# Mutating a minibinder against molybdenum cofactor biosynthesis protein B

The target is molybdenum cofactor biosynthesis protein B.

Target sequence: MSWKVAILTASDRGFRGEREDTSAQVIRELVEEEIQGEIIEYRVVPDEMDEIMAALIEMTDYHKADLILTTGGTGLGPRDVTPEATVSVIDREAPGFAEAMRMKSVEKTPRAMLSRAVCGIRGNTLIVNLPGSPKGVHENLAVIIEQLPHALGILSGREGDHG

Starting binder sequence: MRRRRRGESGEDEELFRALLKLLAKLYLQALRENPDSEDRRKIKKKFHKIFRAIYENDNPIPLAKKFVKAVERELRRSRRKQ

Folding the sequences together gives this model.
């Protein structure tokens, strides 16, 4: 059984086609290799609240993703709104993922404390914010990726169904 | 289970996404105008149901238009409470 994963890139420059989305490529590789996930949807949107919210809602309510991994928009810049858009669409927070990612990242660089990444649950979908850079994506996702199948199993109701 | 009913067209898909983005903007406006935490929780719950209902509908464009109108009316009524 494979987990249904969606990738959302929030980037003004990516939306305009002005840069390669290497971060999404890193996410795809880790998801496929480490949790045998299937990428069912990939979108690039500008750094706008309504654009990010609409994409997250579509990926959850229409595409029925088990997991949404976002990249970009988690810093302190005036156009960094991914955490706020995420909070607007989730039913409840899942703060341990973001806490673990920040704690481990701060061990490598104090600049990691500037991350405003959020993790939460909409319906049966886990949404996790990741940084915009490929290196940040790799480092942060690596912290939590081994726990994702268990978390997704709980959300889907499949946890503990072995005999 | 849901049945796919898209007639064709890039125009319908473009309109639908524009309506969903407009609903997202109206949701954000509702949150801004209602700073009380219990009001915001109720607004959030209401909009989550609206979005789900639209995406579960076989003919979602008329429903999305209906919700846009209803939400605009509700926001206008709330502003008149000084």
């Amino acid at each position: 059984m494979s987990w249904k994963v969606a990738i959302l890139t929030a980037s003004d420059r990516g939306f305009r086609g002005e840069r390669e989305d290497t971060s999404a490529q890193v996410i795809r590789e880790l998801v496929e290799e480490e949790i045998q996930g299937e990428i069912i949807e990939y979108r690039v949107v500008p750094d706008e609240m309504d654009e990010i919210m609409a994409a997250l809602i579509e990926m959850t309510d229409y595409h029925k993703a088990d997991l949404i991994l976002t990249t970009g928009g988690t810093g302190l810049g005036p156009r960094d709104v991914t955490p706020e858009a995420t909070v607007s669409v989730i039913d409840r927070e899942a703060p341990g993922f973001a806490e673990a990612m920040r704690m481990k990242s701060v061990e490598k660089t104090p600049r990691a404390m500037l991350s405003r990444a959020v993790c939460g649950i909409r319906g049966n979908t886990l949404i996790v914010n990741l940084p915009g850079s490929p290196k940040g994506v790799h480092e942060n996702l690596a912290v939590i990726i081994e726990q994702l199948p268990h978390a997704l199993g709980i959300l889907s109701g499949r946890e503990g169904d072995h005999g | 289970m849901r049945r796919r009913r898209r007639g064709e067209s890039g125009e319908d898909e473009e309109l639908f996404r524009a309506l969903l983005k407009l609903l997202a903007k109206l949701y954000l406006q509702a949150l801004r105008e209602n700073p009380d935490s219990e009001d915001r929780r109720k607004i959030k719950k209401k909009f989550h149901k609206i979005f789900r209902a639209i995406y579960e509908n076989d003919n979602p464009i008329p429903l999305a238009k209906k919700f846009v109108k209803a939400v605009e009316r509700e926001l206008r009524r709330s502003r008149r409470k000084q």

All structures and mutation effects described here come from computation, and none is an experimental measurement.

## Position 17 of the binder's first helix

True or false: R17K is predicted to make the starting design a weaker binder.

True, it is predicted to bind more weakly. In the starting design, which is the reference until a variant improves on it, the binder's Arg17 forms a salt bridge with the target's Glu58 while lying near the target's like-charged Arg43. Lysine keeps the charge but makes no stable contact, and the binder's Arg52 now sits near the target's Arg122, a potentially repulsive pairing. Arginine's longer reach and broad guanidinium group are probably what secure the bridge.

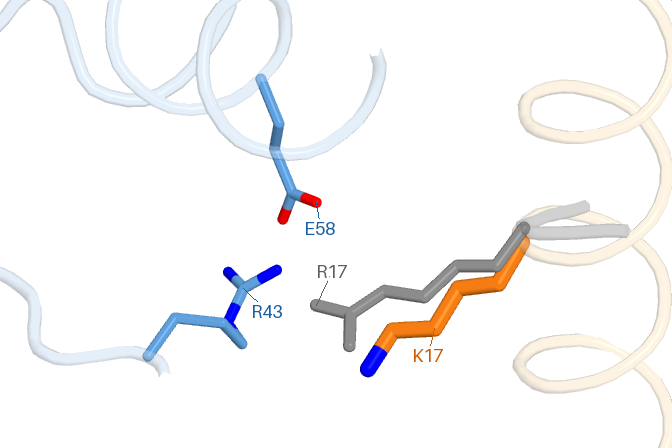
R17K with the target's Arg43 and Glu58; in the close-ups, the old side chain is gray, the new one orange and target residues blue. These views use one predicted model apiece and draw its polar contacts as dashes; the discussion ignores those that don't recur across predictions.

If the R17I variant were made, would it be expected to lose grip on the target?

Yes, its predicted grip loosens greatly. Isoleucine has no lasting contact with the target, and the binder's Arg52 again approaches the target's Arg122. Removing the charge ends any repulsion from the target's Arg43, but the bridge to Glu58 appears to be worth much more. Arg17 stays.

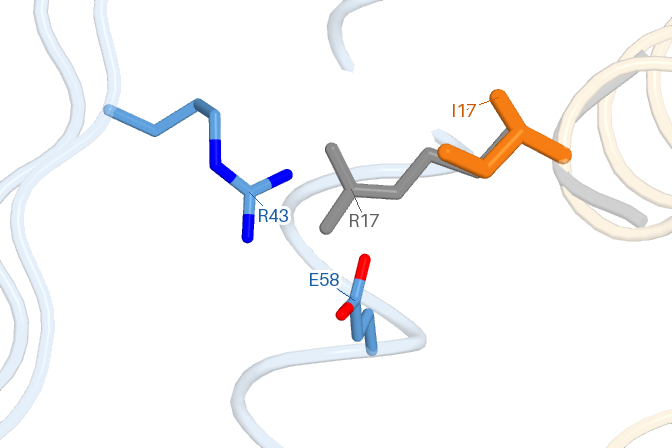
R17I with the target's Arg43 and Glu58.

## The binder's N-terminal loop and positions 20 and 52

Where do the predictions place G7D/E8L: stronger binder, weaker binder, or no change?

Stronger binder. Both positions lie in the binder's N-terminal loop, and neither touches the target consistently before or after, so the contacts do not explain the gain. Because the mutations arrive together, neither can be credited alone. This variant becomes the reference.

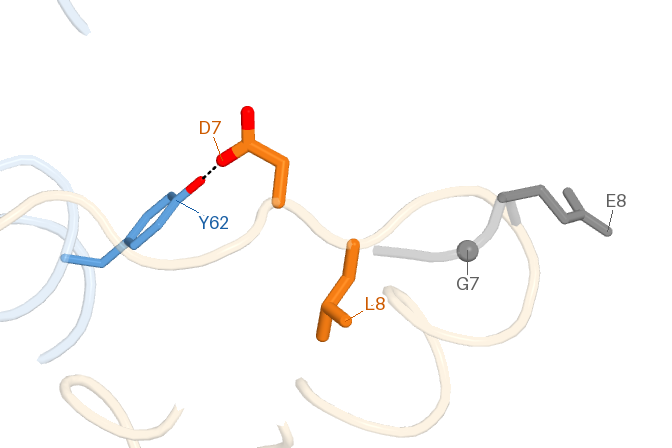
G7D/E8L with the target's Tyr62, the old binder overlaid on the new pose.

Does R52H damage the modelled interface?

Yes, binding likely suffers badly. Arg52, in the binder's second helix, only grazes the target's Asp61, and histidine does the same. The binder's Glu56 even gains a salt bridge with the target's Lys64. These contacts leave the large loss unexplained, although a shorter, mostly neutral side chain may suit this acidic neighborhood less well. Arg52 is kept.

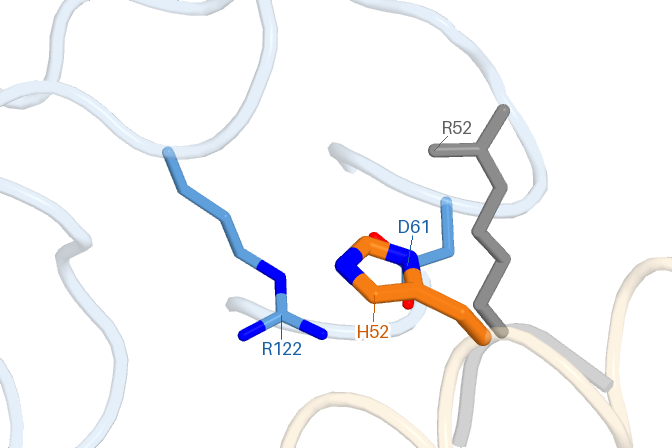
R52H with the target's Asp61 and Arg122.

Would R2K/L20T make the binder better, according to the predictions?

Probably not; it looks about the same. In the reference, the binder's loop residue Arg2 rests against the target's like-charged Lys64, a contact that Lys2 drops. In the first helix, Leu20 just brushes the target's Ala54, whereas Thr20 packs against Ala54 and Ile57.

Elsewhere, the binder's Leu8 gains contact with the target's Tyr62, and its Phe51 with the target's Met53. However, the binder's Tyr27 loses its packing and hydrogen bond with the target's Ser88, and its Lys44 loses a hydrogen bond to the target's Val87 backbone. Gains and losses may cancel, and neither mutation is carried forward.

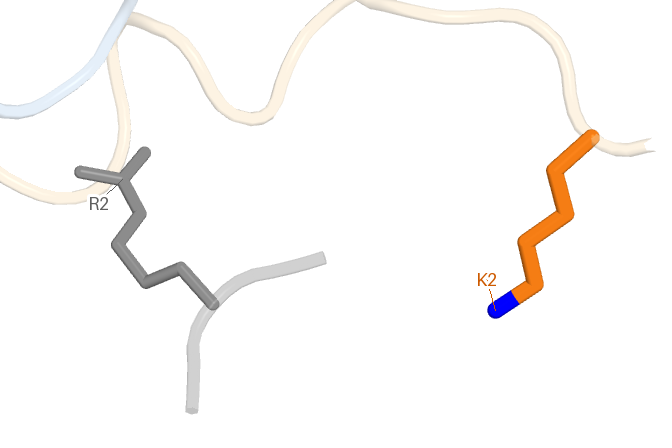
R2K, the old binder overlaid on the new pose, with no target residue near enough to draw.

Is the R5E variant predicted to gain or lose affinity?

It loses a great deal of predicted affinity. The binder's Arg5, also in the loop, lies against the target's Tyr62, while glutamate finds no steady partner. Arginine can lay its long chain and flat, positive tip along an aromatic ring. Glutamate is shorter and may also be repelled by this acid-rich part of the target. Arg5 remains.

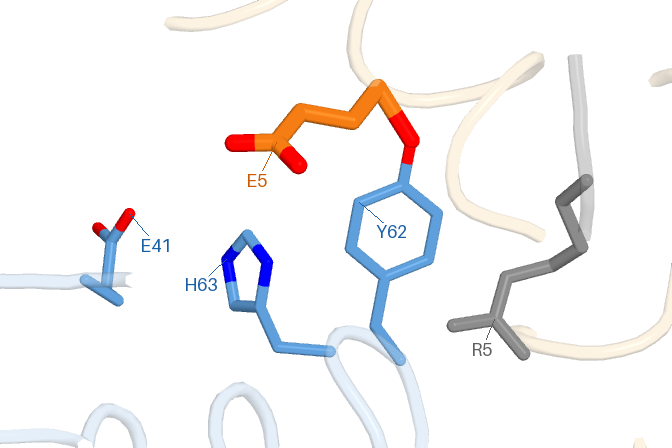
R5E with the target's Glu41, Tyr62 and His63, the old binder overlaid on the new pose.

## Along the binder's two helices

True or false: Y55A weakens predicted binding.

False, the variant is predicted to bind more strongly. Tyr55, in the binder's second helix, spreads across the target's Ile57, Glu58, Asp61 and Tyr62. Alanine keeps only the contact with Asp61, but the first helix picks up new packing: the binder's Phe16 on the target's Tyr62, Leu20 on Glu58, and Lys21 on Ala54. The bulky ring may have been holding that helix away from the surface, so a well-connected residue is not necessarily a helpful one. This variant is the new reference.

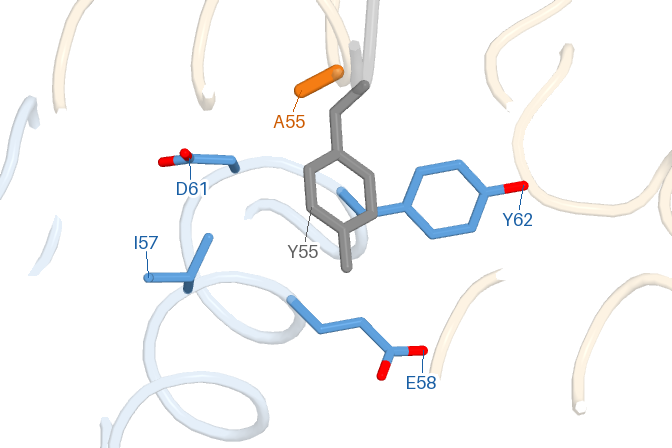
Y55A with the target's Ile57, Glu58, Asp61 and Tyr62.

Would a K42E variant be expected to lose its hold on the target?

No, its predicted hold stays about the same. Neither lysine nor glutamate at this position in the second helix engages the target, which probably explains why a charge reversal is tolerated. The binder's His48 loses its hydrogen bond to the target's Asp91, with no evident net cost. The reference keeps Lys42.

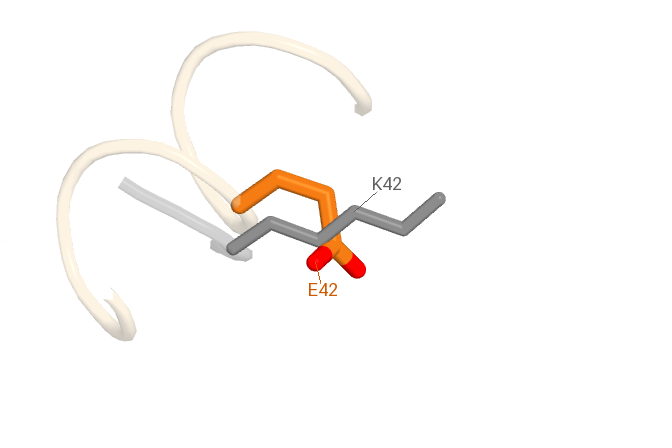
K42E, with no target residue close enough to show.

Which bin does L20G fall into when modelled: stronger binder, weaker binder, or no change?

Weaker binder, by a wide margin. The binder's Leu20 now packs against the target's Glu58, whereas glycine hardly reaches even Ala54. The binder's Lys21 also loses packing on the target's Ala54, Tyr27 loses packing on Ser88, and His48 loses its hydrogen bond to Asp91.

Glycine probably leaves a gap and makes the helix more flexible. Threonine was tolerated here, though alongside R2K and before Y55A, so the need may be for some side-chain bulk more than for leucine itself. Leu20 is retained.

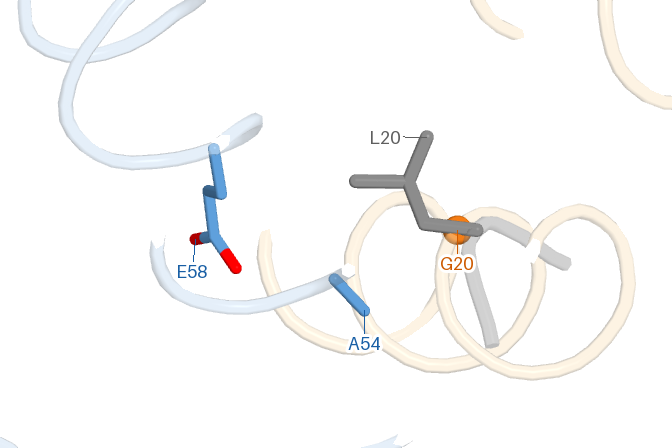
L20G with the target's Ala54 and Glu58.

Can you tell me whether L31F harms the predicted interface?

No, binding likely holds. Leu31, in the binder's first helix, has no regular contact with the target, and the larger phenylalanine makes none either. Extra hydrophobic surface seems to offer nothing where it does not meet the target. The reference is unchanged.

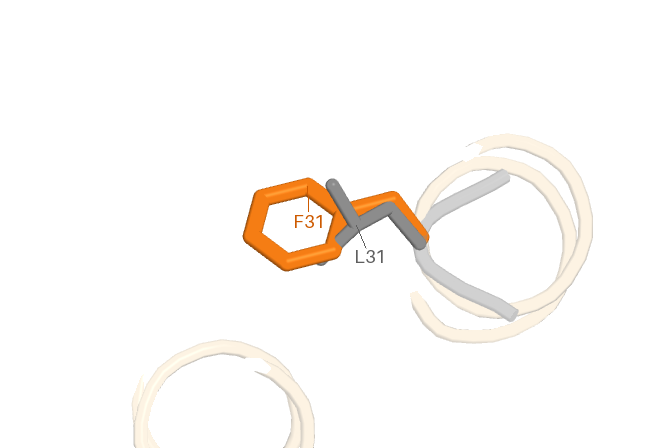
L31F, with no target residue within drawing range.

Would K44I improve the binder in the model?

Probably not; it looks worse. From the second helix, the binder's Lys44 hydrogen-bonds to the backbone of the target's Val87 and Ile90. Lysine's amino group is a good donor for exposed carbonyl oxygens, while isoleucine has no side-chain donor and falls out of contact. The binder's Tyr27 also loses packing on the target's Ser88, and His48 on Val89, suggesting that the lysine steadies this whole edge. Lys44 stays.

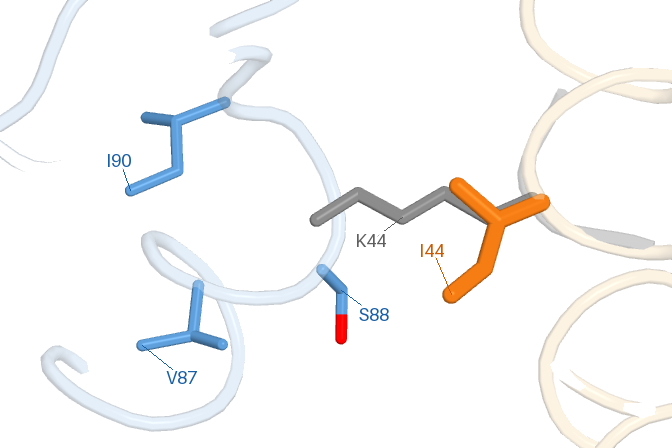
K44I with the target's Val87, Ser88 and Ile90.

## The target-facing side of the binder's first helix

Does the L28M variant gain or lose computed affinity?

Neither; computed affinity is essentially unchanged. The binder's Leu28 sits against the target's Met49, Asp50 and Met53, and methionine covers the same residues. Both side chains are nonpolar and similar in size, so either appears to suit this methionine-rich patch. The reference keeps leucine.

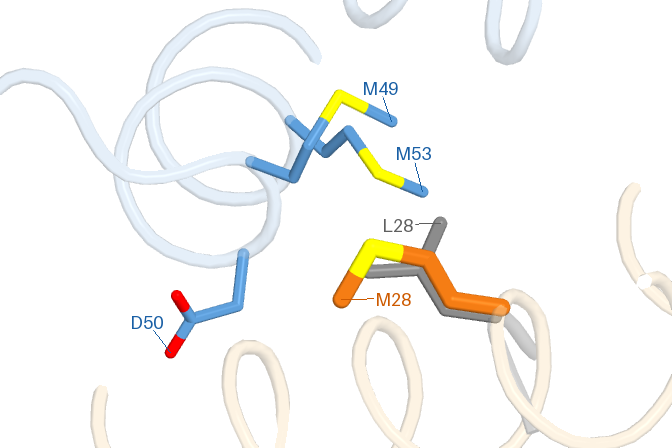
L28M with the target's Met49, Asp50 and Met53.

True or false: K21R lowers predicted affinity.

False; predicted binding barely shifts. The binder's Lys21 packs against the target's Glu51 and Ala54 and forms a salt bridge with Glu51. Arginine reproduces all of this. Unlike position 17, this site seems to accept either long, positive side chain. Lys21 is left in place.

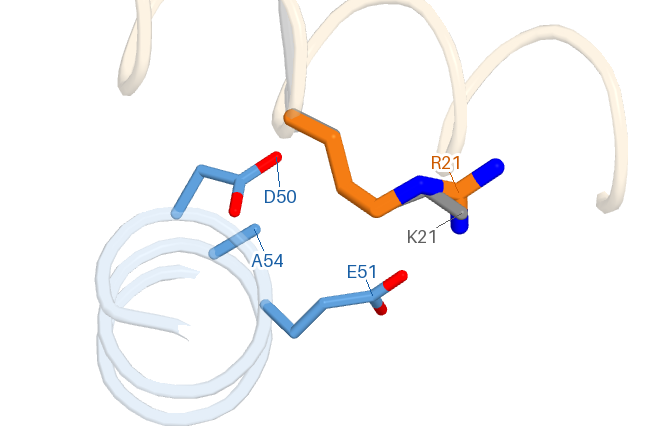
K21R with the target's Asp50, Glu51 and Ala54.

If F16E were introduced, would the modelled binder lose grip?

Yes, its predicted grip loosens. The binder's Phe16 packs against the target's Tyr62. Glutamate still touches that tyrosine and adds a hydrogen bond to it. However, the binder's Leu20 shifts from the target's Glu58 to Tyr62, and Lys21 loses contact with the target's Ala54. The new bond apparently cannot make up for losing an aromatic partner and bringing negative charge to an acidic surface. Phe16 is kept.

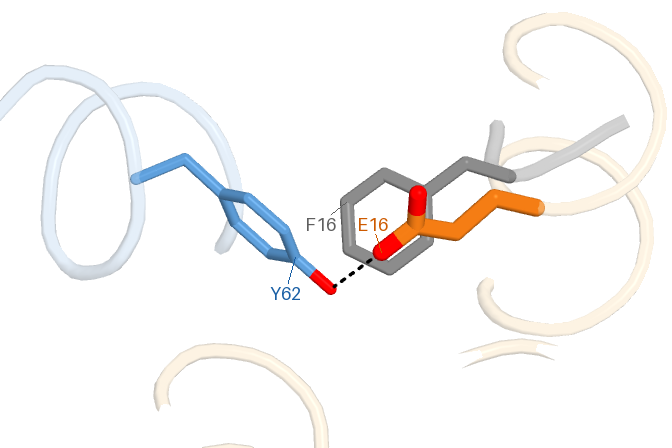
F16E with the target's Tyr62.

How do the predictions sort E13M: stronger binder, weaker binder, or no change?

Stronger binder. The binder's Glu13 lies close to the target's Glu58, placing like charges together. Methionine removes that pairing and packs against the target's Glu58 and Tyr62, while the backbone of the binder's Leu8 gains a hydrogen bond to Tyr62. Relief of repulsion and added packing probably both contribute. The mutation is carried forward.

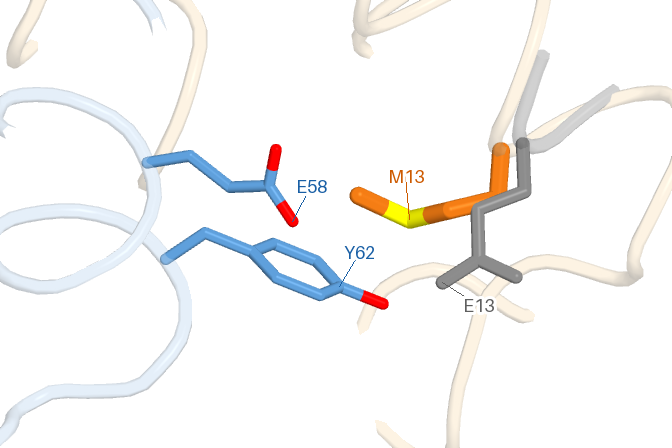
E13M with the target's Glu58 and Tyr62.

## The whole interface

The best design overall carries G7D/E8L/E13M/Y55A. It is predicted to bind far better than the starting design, and its interface is modelled with confidence.

Final binder sequence: MRRRRRDLSGEDMELFRALLKLLAKLYLQALRENPDSEDRRKIKKKFHKIFRAIAENDNPIPLAKKFVKAVERELRRSRRKQ

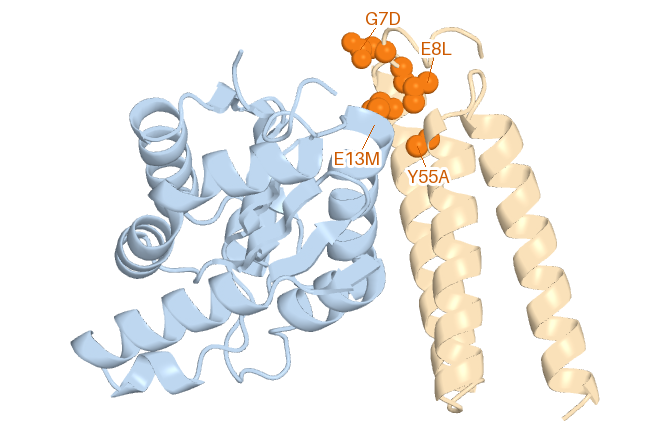
The final complex, with the target in pale blue, the binder in pale orange and side chains that differ from the start as orange spheres.

What does this target want from a binder?

Around the target's Glu58 and Tyr62, the predictions favor nonpolar packing from the binder's Met13, Phe16 and Leu20, with a small residue at 55. The binder's Leu8, introduced together with Asp7, also rests on Tyr62 in the final model.

They favor keeping the binder's arginines at 5, 17 and 52. In the final model, Arg17 bridges to the target's Glu41 and Glu58, and Arg52 to Asp91, although Arg5 no longer has a steady contact. Binder position 21 takes lysine or arginine opposite the target's Glu51, position 28 takes leucine or methionine against Met49 and Met53, and Lys44 supplies a donor for the backbone of Val87 and Ile90. The binder's Ala24, Lys25, Tyr27, His48 and Phe51 also line the interface, but no variant tests them.

The predictions disfavor glutamate at binder positions 5, 13 and 16, lysine or isoleucine at 17, glycine at 20, isoleucine at 44, histidine at 52 and a bulky tyrosine at 55.